User: An arginine stands beside a patch of greasy side chains on this target, an EnvC family murein hydrolase activator from an unclassified Cupriavidus. The binder is a nanobody, numbered sequentially along its chain.

Target: SASRPPASSIRLQWPADGRVTAGFSPPASKGLSIAVPANGTVRAAAAGRAIHVGNLRGYGMLVIVKHSDDWLTVYGNLDQPLVTEGAQVSAGQDVGRMGASPSELHFEVRGNGKPVDPAAYLPSRG

Starting nanobody: EVQLQASGGGLVQPGGSLRLSCAASGIIVQTYDMSWYRQAPGKQREVVATIDILGSAYYQDSVEGRFTISRDMAKNTVYLQMNSLKPEDTAVYFCNARRPSDPSLQYWGQGTQVTVSS

Backbone model:
């Protein structure tokens, strides 16, 4: 049987302003790819605590923000983190910087440890 | 003080099942890569299964399809469900926690004996 998202919802803001270049399609993609200009920064999608800052096998340099017992967000393919492990972060706070060439942020939302489609929790872009 | 308390070992017939538990204190399991290792007499300790901080599971080839690693965040506990056990699975099993951002930060639990014999 398929896992369900948590009953509590979360409201996220976009971590970056660029186009979504790849969508959620597990197992191949567990999140979104979002275009970011060279040296651009990416922002926390909600307030929380940075529970991991550094490399992770299969993800490269990333930041993971824990929002509650139910919700995490993942900010991957970063050149440089802009927060320290353990730090409290505010919604919209810069958490990472992309490299010298245009690149794509890898953005995941985890509900009860499972990847979920981030589009379900982000505002519509009008 | 960090403690990883492994339990659930025992004697079981081939084809049987056991569930190992690793209760952690002094750390939060979500922020560590959690692994089960095993060591048979006269052999080197080898990794059997790992669950990373994002919940992705990885297995040694010889146990894939038979063993399942999982976590219970509320109990701060990691499990290894071992099915279709074989005599070659006989070993002392150890729980390990390793910080992915600094792999030199790691902790080991005491072992729990698993014996598979007819």
């Amino acid at each position: 049987s398929a896992s369900r998202p948590p009953a509590s919802s979360i409201r996220l803001q976009w971590p970056a302003d660029g186009r979504v270049t790849a969508g959620f399609s597990p197992p191949a993609s567990k999140g979104l790819s979002i275009a970011v200009p060279a040296n651009g920064t990416v922002r926390a999608a909600a307030a929380g605590r940075a529970i991991h800052v550094g490399n992770l096998r299969g993800y490269g340099m990333l930041v993971i923000v824990k929002h509650s017992d139910d919700w995490l967000t993942v900010y991957g393919n970063l050149d440089q983190p802009l927060v320290t492990e353990g730090a409290q972060v505010s919604a919209g706070q810069d958490v990472g910087r992309m490299g010298a060439s245009p690149s794509e942020l890898h953005f995941e939302v985890r509900g009860n440890g499972k990847p979920v489609d981030p589009a379900a929790y982000l505002p519509s872009r009008g | 003080e960090v403690q990883l308390q492994a339990s659930g070992g025992g004697l079981v017939q081939p084809g049987g099942s056991l569930r190992l538990s690793c209760a952690a204190s002094g750390i939060i399991v979500q922020t560590y890569d959690m692994s089960w290792y095993r060591q048979a007499p006269g052999k080197q300790r080898e990794v059997v299964a790992t669950i990373d901080i994002l919940g992705s599971a990885y297995y040694q080839d010889s146990v894939e399809g038979r063993f399942t690693i999982s976590r219970d965040m509320a109990k701060n506990t990691v499990y290894l469900q071992m099915n279709s056990l074989k005599p070659e699975d006989t070993a002392v099993y150890f729980c390990n926690a390793r910080r992915p951002s600094d792999p030199s930060l790691q902790y080991w639990g005491q072992g729990t004996q698993v014996t598979v014999s007819s």

How do they meet?

Model: All structures and binding effects here come from evaluating modelled interfaces, not from measurement. The arginine is the target's R110, and the patch includes its L56, Y59, I64 and V74. The binder's CDR2 covers that patch, while CDR1 reaches the target's K66 and CDR3 its E85.

User: Take L54F/S101G. The binder's L54, in CDR2, rests on the patch and makes a backbone hydrogen bond with the target's R110. Its S101, in CDR3, hydrogen-bonds to the target's E85. Is this mutant predicted to bind worse than the start?

Model: Yes, worse. No reliable pose emerges. The ring may crowd the patch, and glycine has no hydroxyl to offer, so either swap could be responsible.

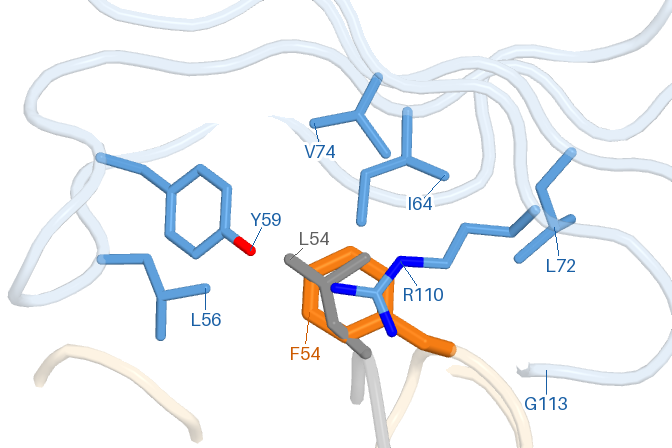
L54F near the target's L56, Y59, I64 and R110, with the old side chain gray, the new one orange and target residues blue. Each close-up shows one of several predicted models, with close polar atoms joined by dashes; some don't hold up in repeat predictions, and the text doesn't count them.

User: In D33A/R99K, CDR1's D33 only grazes the target's L56, and CDR3's R99 forms a salt bridge with the target's E85. Which way does predicted binding move?

Model: Upward, so this becomes the running best. K99 keeps the bridge, and A33 has no lasting contact. Removing a charge beside a leucine may help, though neither swap is tested alone.

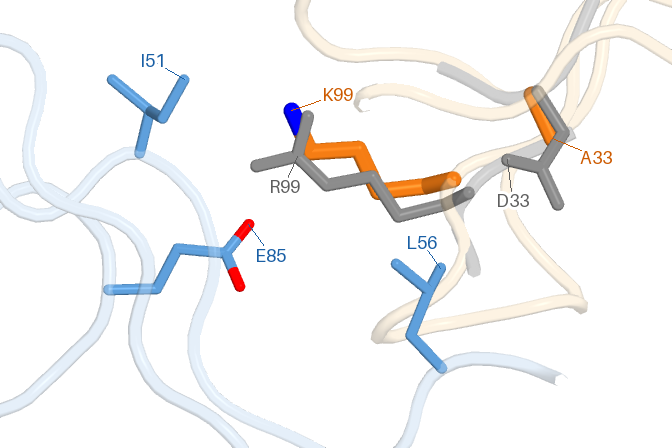
R99K and D33A with the target's I51, L56 and E85.

User: L54Y/Y58F changes the leucine on the patch and CDR2's Y58, which lies against the target's R57 and hydrogen-bonds to its backbone. Summarise the predicted consequence.

Model: Greatly reduced binding, with no dependable pose. Tyrosine may be too bulky and polar for the patch, but position 58 loses its hydroxyl at the same time.

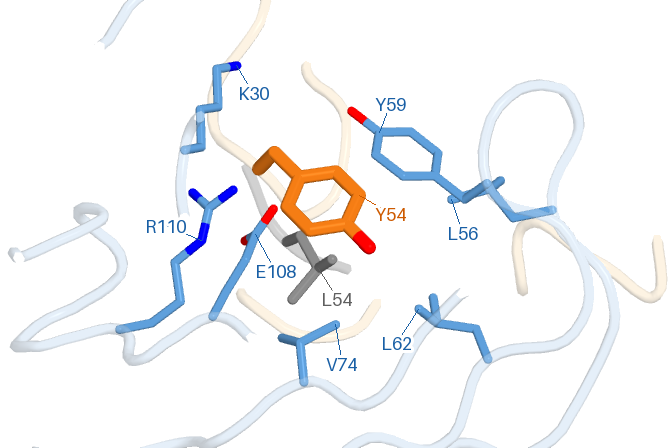
L54Y among the target's L56, Y59, V74 and R110.

User: L54F/S101A replaces that leucine and the serine bonded to the target's E85. Is it expected to bind worse than the running best?

Model: Yes, far worse, and its placement is uncertain. Alanine cannot make the serine's hydrogen bond, and the ring may fit poorly. The two effects cannot be separated.

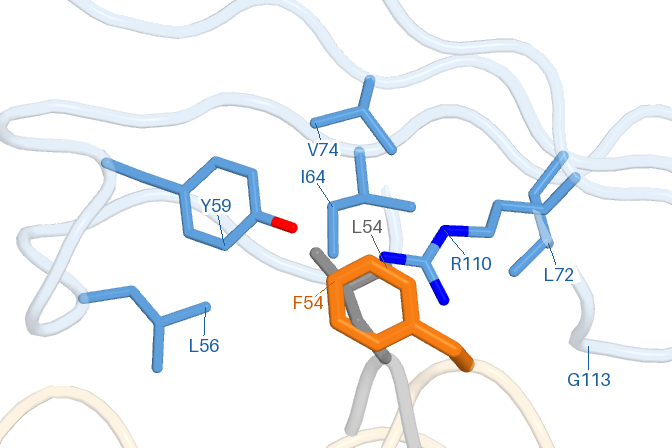
L54F with the target's L56, Y59, I64 and V74.

User: S101T alters only the serine that bonds to the target's E85. What direction does the prediction take?

Model: Downward: binding deteriorates. T101 loses that bond and merely brushes the target's H52, V53, G54 and N55, although the binder's Q30 picks up contact with the target's I51. Threonine still has a hydroxyl, so its extra methyl probably hinders aiming it.

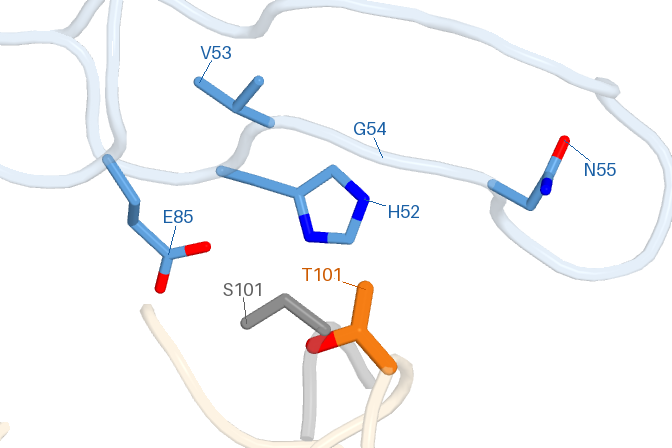
S101T beside the target's H52 to N55 and E85.

User: V29I/Q30E is in CDR1. V29 has no steady contact, and Q30 hydrogen-bonds to the target's K66. What is the computed effect?

Model: Enhanced binding, and both swaps carry forward. E30 lies against that lysine and forms a salt bridge with it, while I29 stays out of contact. The charge pair is the likely reason, though isoleucine could contribute indirectly.

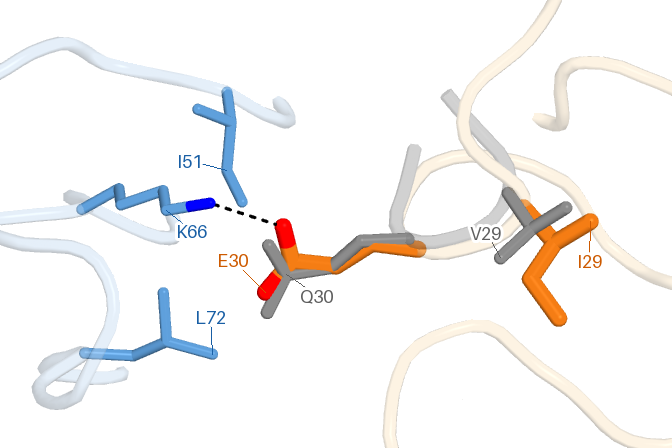
Q30E and V29I with the target's I51, K66 and L72.

User: Consider L54E/S56P in CDR2. L54 touches the patch and the target's R110, and the binder's S56 grazes the target's K30. Is predicted binding worse?

Model: Yes, much worse, without a trustworthy pose. Despite the nearby arginine, glutamate would put a charge among greasy side chains, and proline may distort the loop.

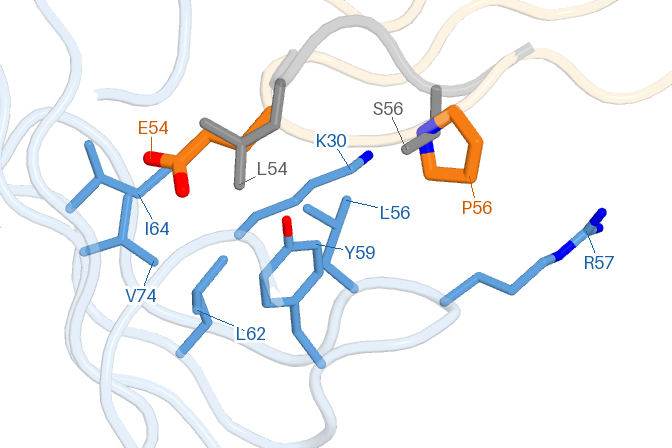
L54E and S56P laid onto the earlier design's pose, near the target's K30, L56, Y59 and I64.

User: For K99R/S101R, the binder's K99 now only skims the target's E85, while S101 hydrogen-bonds to it. Which way is binding expected to go?

Model: Sharply downward. R99 makes a salt bridge with the target's E85, but R101 turns to the target's V53 and G54, hydrogen-bonding to the valine's backbone. These contacts apparently fail to replace the serine's, though undoing R99K may also cost something.

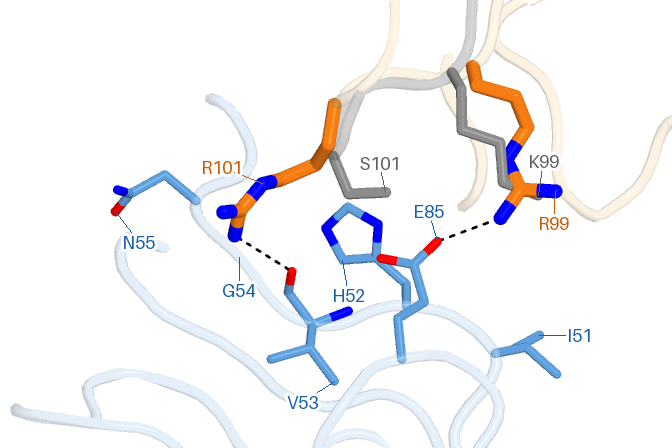
S101R and K99R with the target's V53, G54 and E85.

User: Y58N/S101Y replaces the tyrosine on the target's R57 and the serine on its E85. Sum up the prediction.

Model: Severely reduced binding, and no settled pose. Asparagine offers the arginine no broad face, and tyrosine may be too large for the serine's place.

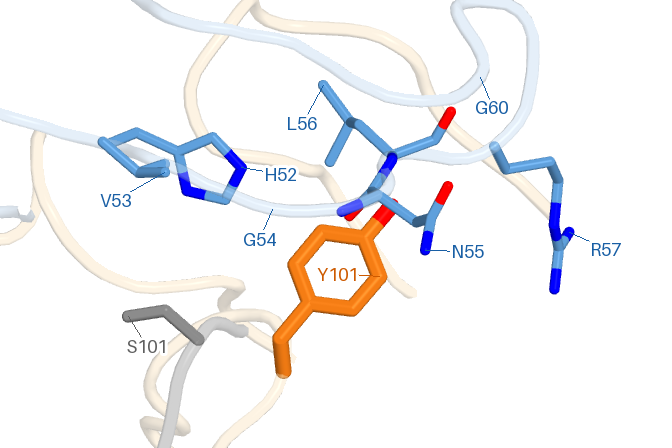
S101Y laid onto the earlier design's pose, beside the target's H52 to R57.

User: CDR1's T31 rests against the target's I51. Is T31V predicted to bind worse?

Model: No, they're comparable, and T31 stays. Valine has a similar shape and touches the same isoleucine, suggesting that the hydroxyl matters little.

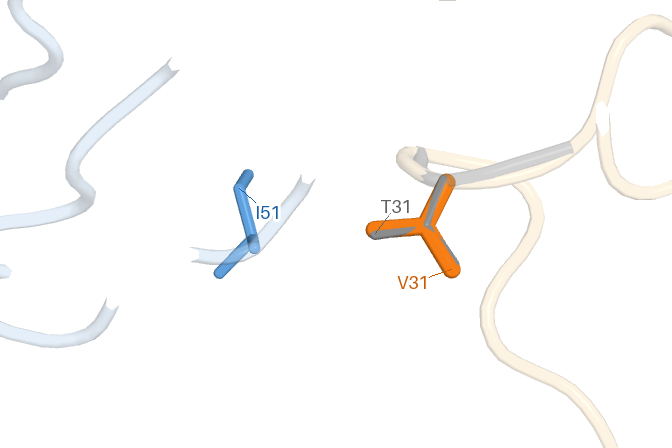
T31V next to the target's I51.

User: In I53L/Y58F, CDR2's I53 sits against the target's H52, L56 and I64, and Y58 both touches and hydrogen-bonds to the target's R57. What is the direction of any predicted change?

Model: Essentially none, so the running best stands. L53 keeps the target's H52 and I64 but not its L56. F58 still lies on the arginine without the hydrogen bond, so the ring seems to matter more than the hydroxyl. That also points to L54Y as the trouble in L54Y/Y58F.

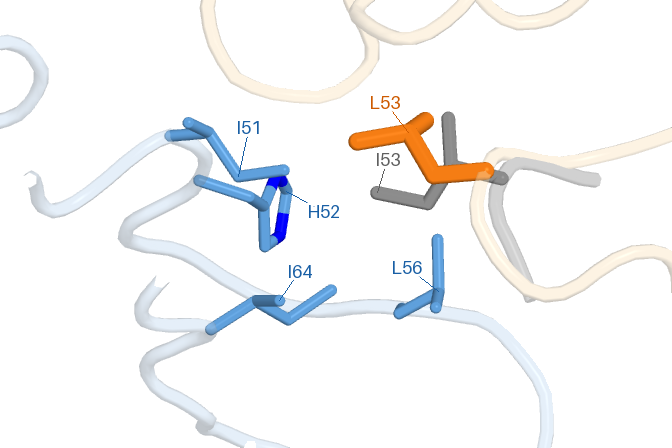
I53L with the target's I51, H52, L56 and I64.

User: D52P/L54A changes CDR2's D52, which touches the target's L56, and the leucine covering the patch. What is the expected consequence?

Model: Much weaker binding, with no convincing pose. Alanine probably leaves the patch underfilled, and proline could reshape the loop.

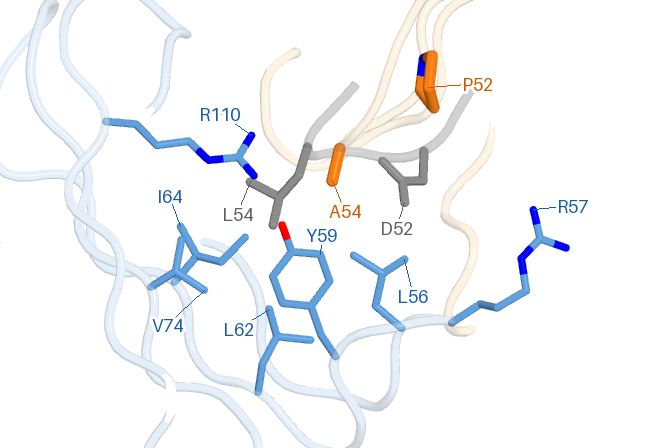
L54A and D52P near the target's L56, Y59, I64 and V74.

User: Y58D/S101R again changes the partners of the target's R57 and E85. Is it computed to bind worse?

Model: Yes, far worse, and the pose is unresolved. Each new charge is opposite to that of the old residue's partner, but attraction alone may not replace a flat ring and a compact hydrogen bond.

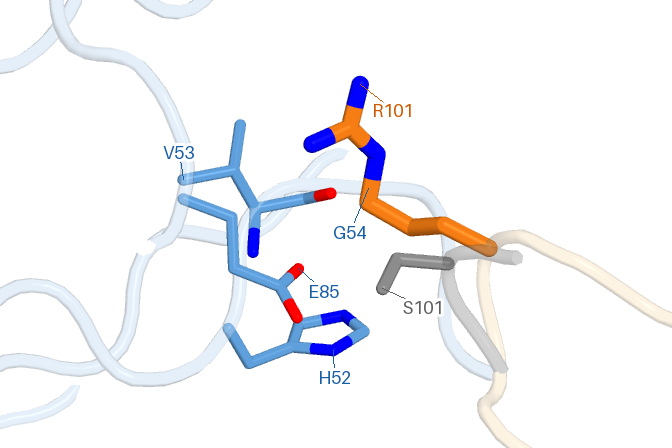
S101R laid onto the earlier design's pose, with the target's H52, V53, G54 and E85.

User: The binder's E30 forms a salt bridge with the target's K66. Where does E30K send predicted binding?

Model: Steeply downward, leaving no reliable pose. This lone swap turns an attractive pair into two positive charges, which probably repel.

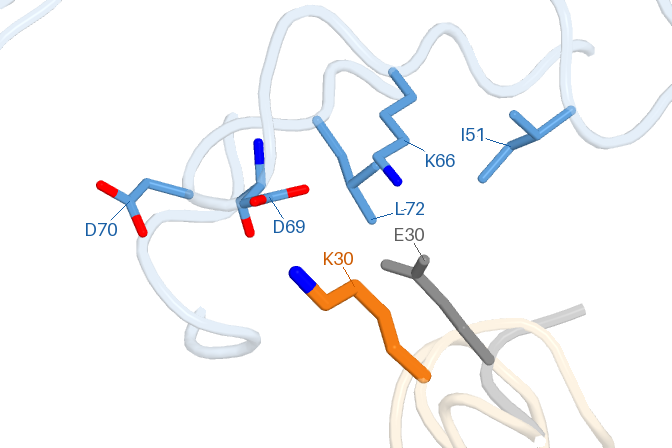
E30K near the target's I51, K66, D69 and D70.

User: I53P/Y58M replaces the isoleucine on the target's H52, L56 and I64, and the tyrosine on its R57. Summarise the modelled effect.

Model: Greatly reduced binding, with no clear placement. Proline may bend CDR2 right beside L54, and flexible methionine may be a poor substitute for a ring.

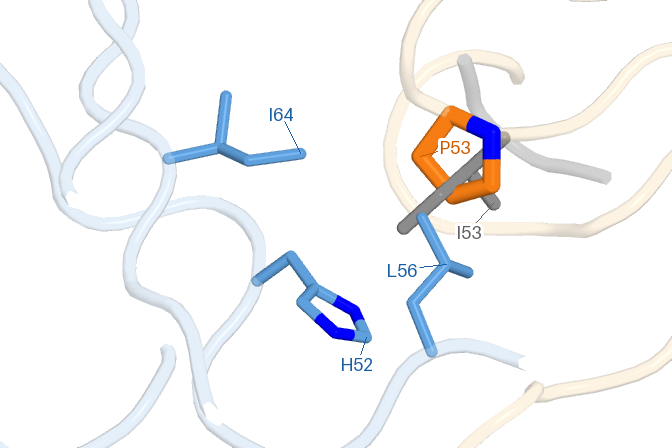
I53P with the target's H52, L56 and I64.

User: Y58T changes only the tyrosine that meets the target's R57. Is it predicted to be worse than the running best?

Model: Yes, by a wide margin. T58 makes no lasting contact, and the binder's P100 loses its hold on the target's H52. Threonine seems too short to reach the arginine. Since phenylalanine is tolerated alongside I53L, the lost ring is the likely cause.

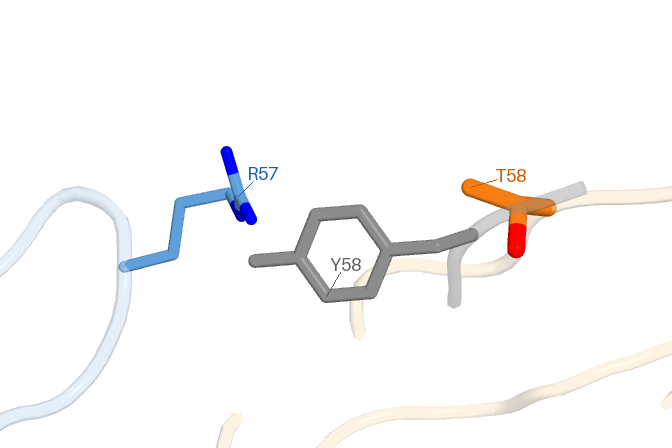
Y58T and the target's R57.

User: CDR1's I28 has no steady contact with the target. For I28S, which way does the prediction go?

Model: Upward, and it becomes the running best. S28 makes no steady contact either, but the binder's E30 gains one with the target's I51. The loop may settle differently, though the contacts don't fully explain the gain.

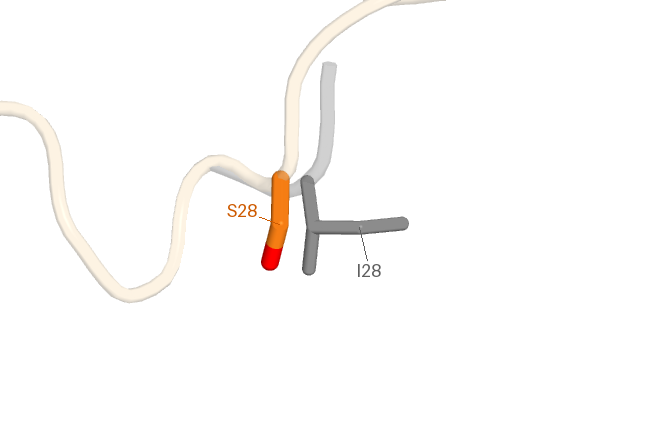
I28S, with no target residue close enough to be drawn.

User: In E30Y/L54F, the binder's E30 touches the target's I51 and bridges to its K66, while L54 covers the patch and bonds to the target's R110. What is the predicted consequence?

Model: Greatly reduced binding, in a shifted pose. Y30 touches the lysine without a salt bridge, and F54 covers the same residues as leucine but loses the backbone hydrogen bond. The binder's S56 gains a bond to the backbone of the target's G113, while Y58 leaves the target's R57 and S101 loses its E85. Either ring could drive the shift.

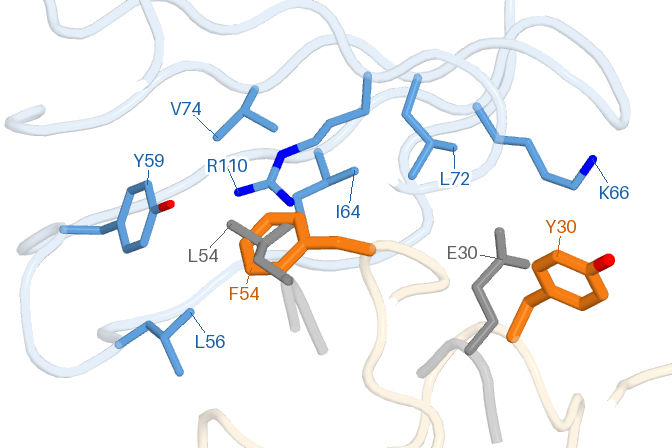
L54F and E30Y with the target's L56, Y59, K66 and R110.

User: Which design is best overall?

Model: The one carrying I28S/V29I/Q30E/D33A/R99K. It is predicted to bind far better than the start, with a confidently modelled interface.

Final nanobody: EVQLQASGGGLVQPGGSLRLSCAASGISIETYAMSWYRQAPGKQREVVATIDILGSAYYQDSVEGRFTISRDMAKNTVYLQMNSLKPEDTAVYFCNARKPSDPSLQYWGQGTQVTVSS

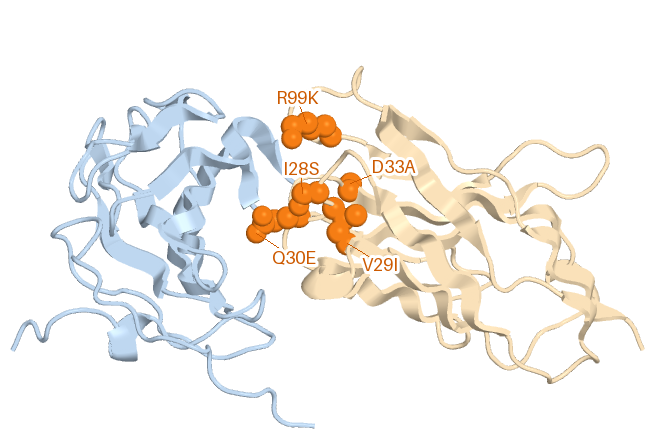
The whole final complex, with the target pale blue, the binder pale orange and side chains that differ from the start as orange spheres.

User: What does this target want from a binder?

Model: The predictions favor leucine at binder position 54, covering the target's L56, Y59, I64 and V74, with its backbone bonded to the target's R110. Every mutant replacing it does worse, though each carries a second swap. Around it, they favor isoleucine or leucine at 53 and an aromatic ring at 58 against the target's R57.

They also favor glutamate at binder position 30 for the target's K66, and lysine at 99 with serine at 101 for the target's E85. Threonine or valine at 31 suits the target's I51, and serine is preferred to isoleucine at 28.

They disfavor a positive charge at 30, losing the ring at 58, and even a modest enlargement of S101. On the weaker evidence of paired swaps, they also argue against prolines in CDR2 and against aromatic, charged or tiny side chains at 54.